# Fitting a helical minibinder to an Rv2179c-like exoribonuclease domain

This site asks a binder to cover exposed leucine, methionine and phenylalanine side chains while accommodating the arginines, asparagines and other polar groups around them. Burying nonpolar surface is generally favorable, but taking water away from a polar group is costly unless a new partner replaces it.

The target is a 3'-5' exoribonuclease Rv2179c-like domain-containing protein, and the binder is a three-helix minibinder of 64 residues. Every structure here is computed, and every binding verdict comes from a predicted interface rather than a measurement.

Target sequence: MLDIMVDLETLGNKPGCAILSIGAVAFDPVEQKIDDDGFYRVVSRASCKKAKLHEDQDTINWWERQSEAARQVLTDALAKSASPLKDALIDLNMYLTSFGPAKKIRIWGNGADFDNAILCLCYQAAGVQMPWDFWNNRCFRTLKNLAPQIKVGRSGTYHNALDDARTQADHALKIFALMGNRMNLSNGATT

Starting binder: DESLAEWFEAALERLAEEGASPREAEEALELFIEMARLYMGPEEFEREAAEFERVFDRFMEERQ

Predicted structure:
Amino acid sequence: MLDIMVDLETLGNKPGCAILSIGAVAFDPVEQKIDDDGFYRVVSRASCKKAKLHEDQDTINWWERQSEAARQVLTDALAKSASPLKDALIDLNMYLTSFGPAKKIRIWGNGADFDNAILCLCYQAAGVQMPWDFWNNRCFRTLKNLAPQIKVGRSGTYHNALDDARTQADHALKIFALMGNRMNLSNGATT
Amino acid sequence: DESLAEWFEAALERLAEEGASPREAEEALELFIEMARLYMGPEEFEREAAEFERVFDRFMEERQ
Repeated sequence: MLDIMVDLETLGNKPGCAILSIGAVAFDPVEQKIDDDGFYRVVSRASCKKAKLHEDQDTINWWERQSEAARQVLTDALAKSASPLKDALIDLNMYLTSFGPAKKIRIWGNGADFDNAILCLCYQAAGVQMPWDFWNNRCFRTLKNLAPQIKVGRSGTYHNALDDARTQADHALKIFALMGNRMNLSNGATT
Repeated sequence: DESLAEWFEAALERLAEEGASPREAEEALELFIEMARLYMGPEEFEREAAEFERVFDRFMEERQ
């Protein structure tokens, strides 16, 4: 499992913004598997400020309009149990590299210009080595557009960043399965 | 009976309708090639990848 779906909850919409949480889950398109455990960390809001990551007021206002359950991550980011940014990224690196060589890891964001770019700047701000190569960034938004007929519903209940990453990984696996079947059949295989 | 090249072309057209950038169209090509490499034998892969590249080149040329 060398594909990792990442989802962030953020206090901005551009690289250089603070993050509230990191969700990540490894998946295998060929074996059609998703890691049962995944990775989830709530990031200390104070540690992002110390790292000089910015907060966007329009994004903060958007959070205030969310459900009480969704806003829980804001409360958690202020708790003593929230992980300092540096520690959260070190722990993320341990999760990412537990599945194989860092040079083979592919990181999927929704889109890559959002999650991957914001996360990259978090690594820079924290002084933590990002373990994957930037050309291994992948865009789940682009993947969805290859097979828009495949849909994955969400319940009306709140899903944290890991829940969302897991839903996106399941959706990705369905797209890979469809495309893989089409591609195997193109070889002239018949029933 | 849609060929893979026809499927890829339809995907590029949907991306263009949604205002996708040239970079996003390149990502779509890269994903199609990666999937073909995962699921095809090497000879079929080479044929199909070449066809995907021809479709992509035509698509980009028409949008100049």

Residues numbered above 100 belong to the target, as does Val30; all others are the binder's. Each candidate is built from, and compared with, the best design so far.

## The binder's N-terminus and second helix

The first candidate combines L4M and E24L, which are predicted to hurt binding. Leu4, in the first helix, rests against Arg182, Met183 and Ser186, and methionine keeps all but Ser186. In the second helix, Glu24 gives up a salt bridge to Arg141 for a leucine that only grazes Thr142. Either edit could be responsible, and the pair is dropped.

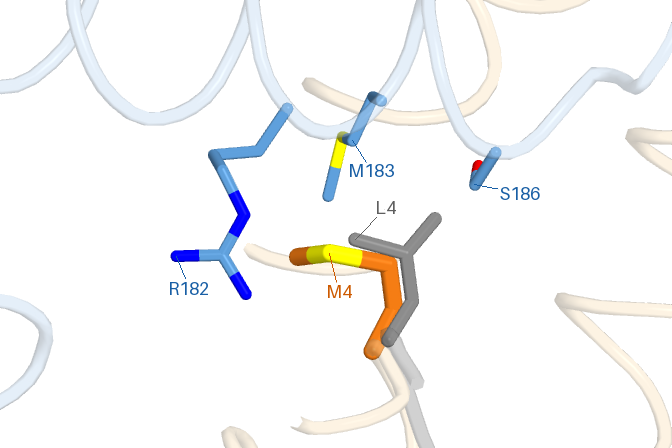
L4M beside Arg182, Met183 and Ser186, with the old side chain gray, the new one orange and target residues blue. Each close-up shows one of several predicted models, with close polar atoms joined by dashes; some don't hold up in repeat predictions, and the text doesn't count them.

The model estimates that E2S with Y39F leaves binding about the same. Position 2 loses its backbone hydrogen bond to Arg182. At the end of the second helix, phenylalanine stays against Gly180 but loses tyrosine's contact with Met183 and its hydrogen bond to the Phe176 backbone. These bonds look dispensable, though neither edit is kept.

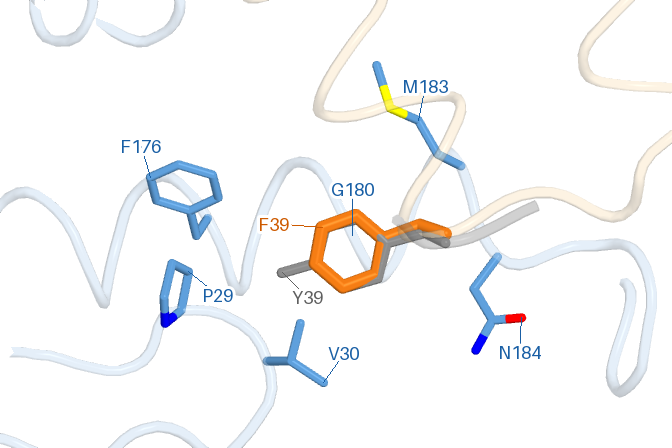
Y39F near target residues Phe176, Gly180 and Met183.

D1S seems to leave predicted affinity intact. Neither aspartate nor serine makes a lasting target contact from the tip of the chain, so the charge there probably matters little. Asp1 stays.

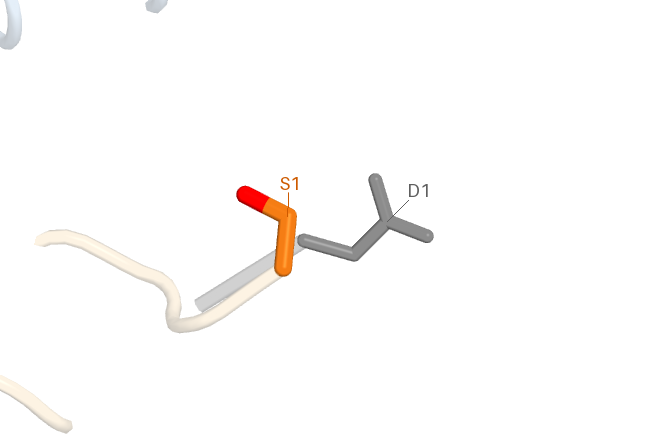
D1S, with no target residue close enough to draw.

The candidate carrying L31M and E44P is classed as affinity-preserving in the predictions. Leu31 sits among Trp108, Thr142, Leu143 and Leu146, and methionine, similarly nonpolar, retains all but Thr142. In the third helix, proline touches Asn187 as Glu44 does. The Glu34 salt bridge to Arg138 disappears while the Gly41 backbone gains a hydrogen bond to Asn187, so gains may offset losses. Neither edit is adopted.

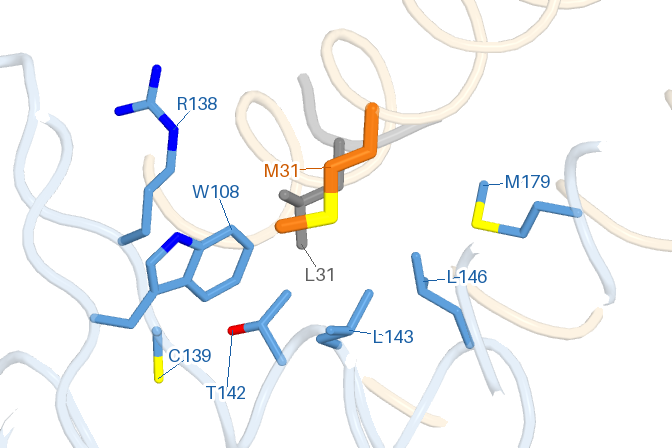
L31M among Trp108, Thr142, Leu143 and Leu146.

Evaluated together, L38M and E44Q neither help nor hurt predicted binding. Met38 keeps leucine's contact with the target's Val30 and also reaches Phe176. Gln44 adds a hydrogen bond to the Ser186 backbone, while Glu27 loses its bond to Thr142. The extra contacts bring no net benefit, and the starting design stands.

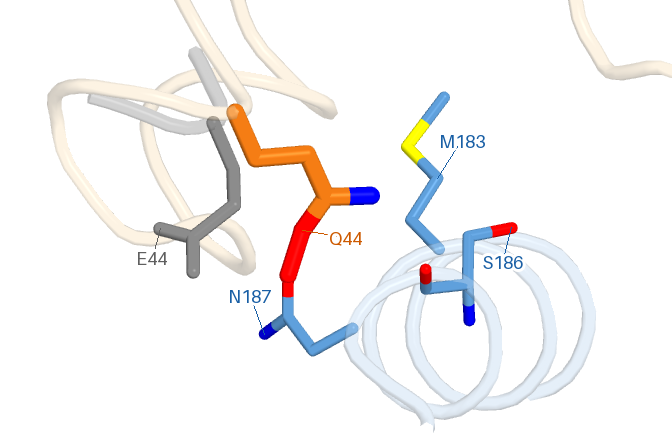
E44Q beside Met183, Ser186 and Asn187.

The model estimates that L4M with E34K sharply diminishes binding. Met4 again misses Ser186. Lys34 forfeits the salt bridge to Arg138 and places a positive charge near Arg106, while Leu31 slips off Trp108 and Thr142. Since the bridge is also lost in a candidate that holds steady, repulsion is the likelier problem, although Met4 may share the blame. Both edits are discarded.

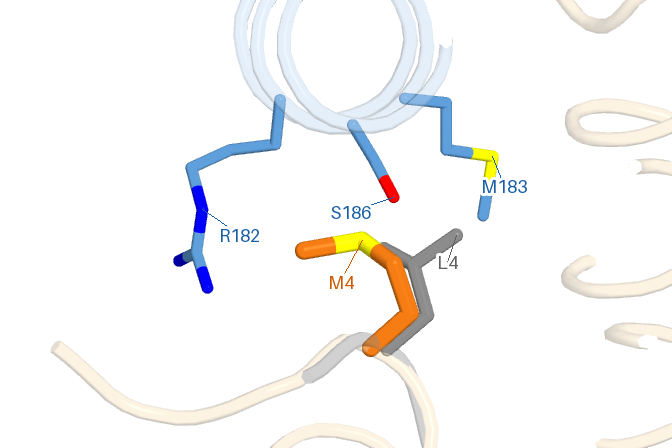
L4M next to Arg182, Met183 and Ser186.

A28L with M40L seems to diminish predicted affinity. Leu28 fills space against Thr142 and Leu146 that alanine hardly reaches, and Leu40, in the loop after the second helix, adds Asn187 to its Met183 contact. Meanwhile Leu31 shifts from Trp108 and Thr142 toward Phe176 and Met179. Branched leucines may fit these spaces awkwardly, and neither is retained.

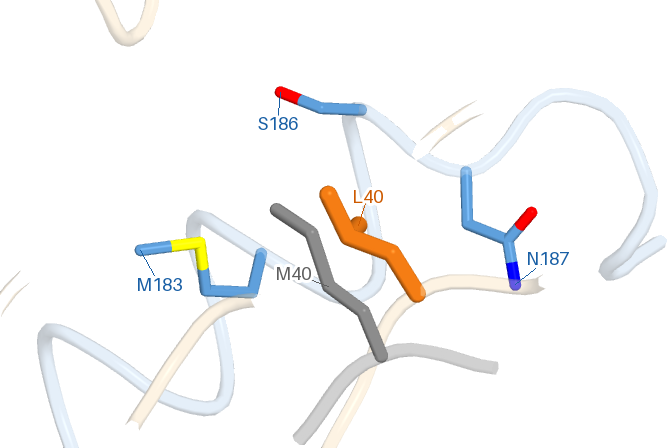
M40L beside Met183, Ser186 and Asn187.

A28M alone is rated affinity-preserving by the model. Methionine also settles against Thr142 and Leu146, and Leu31 again leaves Trp108 and Thr142. That shift is therefore unlikely to explain the previous decline by itself. Filling this space offers no evident advantage, so Ala28 remains.

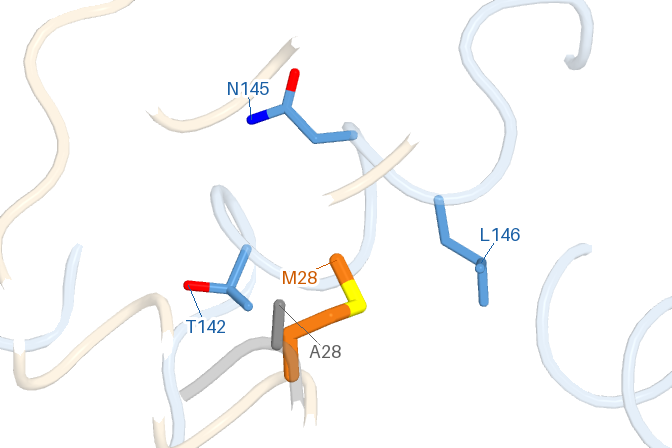
A28M against Thr142, Asn145 and Leu146.

## Around the target's Met183

Evaluated alone, L4V helps predicted binding. The shorter valine keeps Met183 but lets go of Arg182 and Ser186. Trp7 trades Leu178 and its hydrogen bond to the Leu146 backbone for contact with Met183, and Leu38 reaches Phe176. A compact side chain may let the helices seat better, though the contacts alone do not establish this. L4V enters the best design so far.

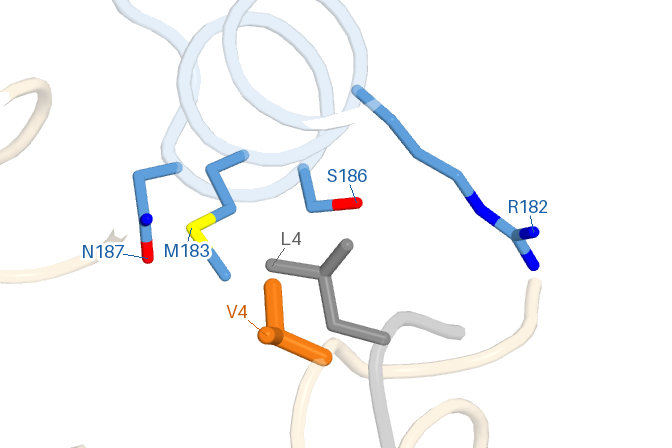
L4V near Arg182, Met183 and Ser186.

The model estimates that Y39H diminishes binding. Histidine lies against Gly180, as tyrosine does, and adds a hydrogen bond to Asn184 and a backbone bond to Asn187. Elsewhere, Trp7 loses Met183 and Arg14 loses its bond to the Leu146 backbone. Since phenylalanine appears tolerated, the smaller, more polar ring may simply cover this surface less well. Tyr39 is retained.

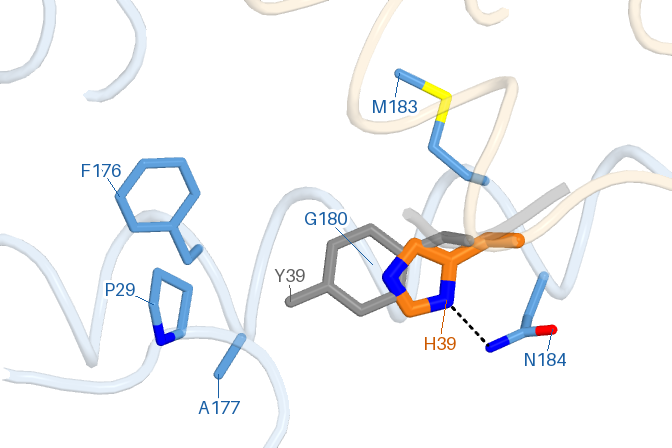
Y39H near Gly180, Met183 and Asn184.

E24G with M35Q seems to enhance predicted affinity. Glycine gives up the Arg141 salt bridge and only brushes Thr142. Glutamine lies against Phe176, Met179 and Met183 just as methionine does, with similar reach despite its polar tip. Trp7 regains Leu178 and its bond to Leu146, and Glu2 its backbone bond to Arg182. Neither edit can be credited separately, but the Arg141 bridge appears expendable. Both are carried forward.

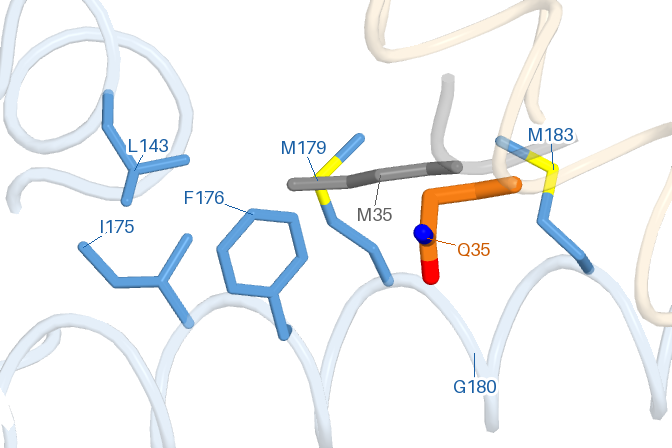
M35Q against Phe176, Met179 and Met183.

## The aromatic contacts and the target's Leu146

The candidate with A11Y and R14W is predicted to be strongly affinity-lowering. In the first helix, tyrosine keeps alanine's contact with Leu146, adds Asn145 and hydrogen-bonds to the Thr142 backbone. Tryptophan lies on Thr142 and Asn145, abandoning arginine's contact with Pro148 and its bond to the Asn145 backbone. Leu15 loses Asn145 and Leu31 loses Leu146, suggesting that the added rings crowd out their neighbors. The pair is set aside.

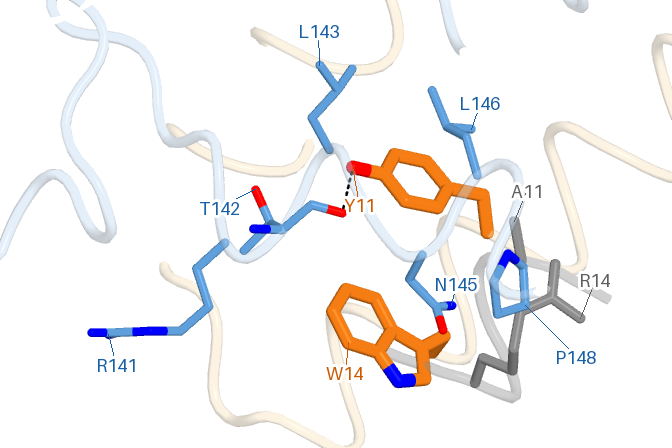
A11Y and R14W near Thr142, Asn145, Leu146 and Pro148.

When E2L and Y39F are evaluated together, they neither help nor hurt predicted binding. Leu2 preserves the hydrogen bond to Arg182, which is made through the binder's backbone. Phe39 covers Gly180, Met183 and Asn184 as Tyr39 now does, again suggesting that the ring matters more than its hydroxyl. The best design so far is unchanged.

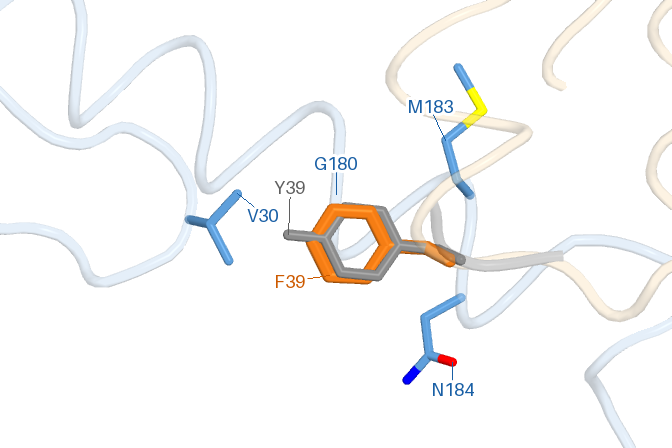
Y39F near Gly180, Met183 and Asn184.

The model estimates that W7S with R14F greatly diminishes binding. Trp7 spans Leu178, Met179 and Arg182 and hydrogen-bonds to the Leu146 backbone, while Arg14 reaches Asn145 and Pro148. The variant cannot be placed on the target with confidence, so its contacts are unknown. Serine lacks tryptophan's broad surface and phenylalanine lacks arginine's hydrogen-bond donors, so either loss could matter. Neither edit is kept.

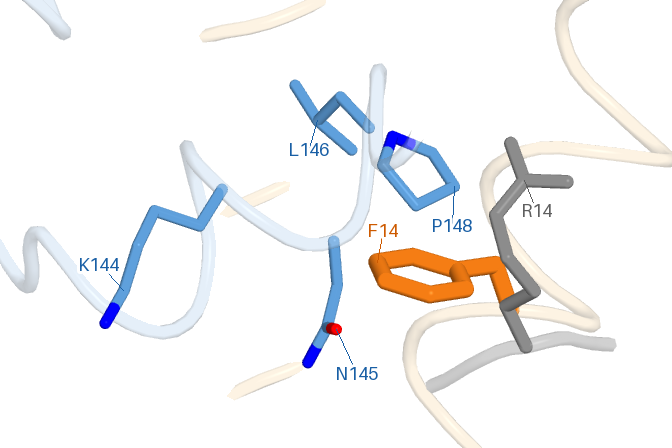
R14F near Asn145, Leu146 and Pro148, with the variant overlaid on the earlier design's pose.

## The rim at Ser186 and Asn187

V4A with E44Q seems to diminish predicted affinity severely. Val4, which by now touches both Arg182 and Met183, becomes an alanine that scarcely reaches Met183. Glu44 now hydrogen-bonds to Ser186 and the Asn187 backbone, whereas Gln44 leaves both and merely skims Met183. Because E44Q is tolerated in an earlier pairing, alanine may be too small, but the two effects are not separated. Both edits are dropped.

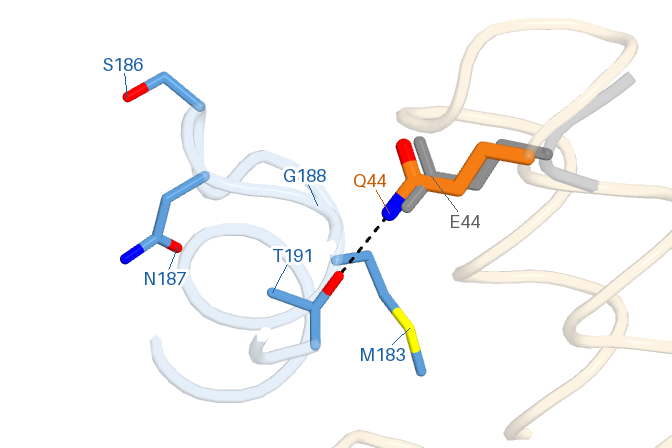
E44Q near Met183, Ser186 and Asn187.

E44K is classed as affinity-preserving in the predictions. Lysine still touches Ser186 but loses glutamate's hydrogen bonds and its contact with Asn187. Elsewhere, the binder's Glu30 gains a salt bridge to Arg138 and Leu31 regains Trp108, which may compensate. This uncharged part of the rim appears to accept either charge, and Glu44 stays.

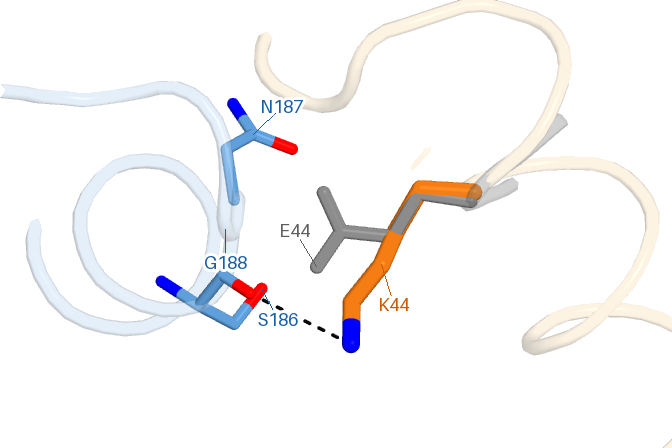
E44K beside Ser186, Asn187 and Gly188.

Evaluated as a pair, G41W and E44H help predicted binding. Gly41, in the loop before the third helix, hardly meets Asn187, whereas tryptophan lies against it and adds a hydrogen bond from the binder's backbone. His44 contacts Ser186 and Asn187 and hydrogen-bonds to the side chain and backbone of Ser186, replacing glutamate's bond to Asn187. The rings plausibly cover the rim while satisfying its polar groups, though their separate contributions are unknown. Both are kept.

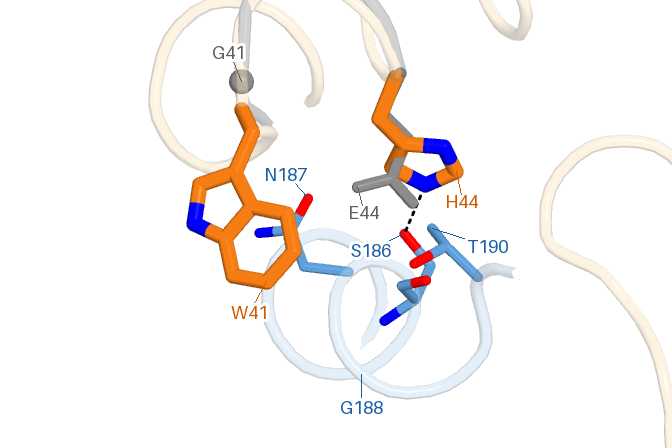
G41W and E44H near Ser186, Asn187 and Thr190.

## The assembled interface

The best design overall carries L4V, E24G, M35Q, G41W and E44H. It is predicted to bind far better than the start, with a confidently modelled interface.

Final binder: DESVAEWFEAALERLAEEGASPRGAEEALELFIEQARLYMWPEHFEREAAEFERVFDRFMEERQ

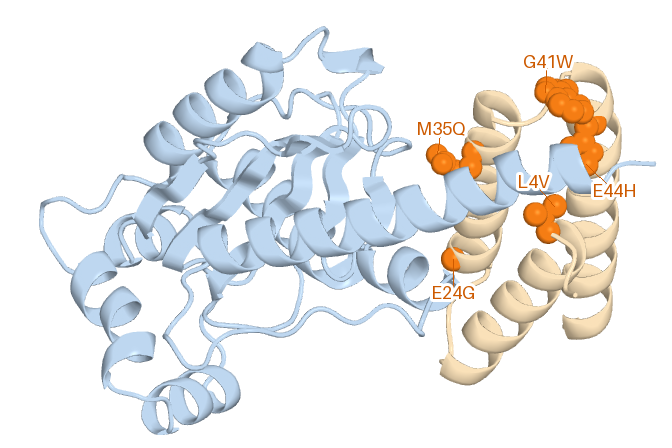
The whole final complex, with the target pale blue, the binder pale orange and side chains that differ from the start as orange spheres.

The predictions favor covering the target's Leu146, Phe176, Met179 and Met183 with Trp7, Leu31, Phe32 and Gln35, supported by Met40 and compact valine at position 4. Position 39 suits tyrosine or phenylalanine over Gly180, with histidine less favorable. Near Leu146 and Pro148, they favor keeping small Ala11 and Arg14. Acidic side chains at binder positions 30 and 34 complement Arg138 and Arg106, while Trp41 and His44 together suit the Ser186 and Asn187 rim.

The changes to avoid, mostly inferred from paired edits, are positive charge at position 34, methionine or alanine at 4, bulky rings at 11 and 14, loss of Trp7, and leucines together at 28 and 40. Across these predictions, side-chain size and charge are better guides than simply adding contacts.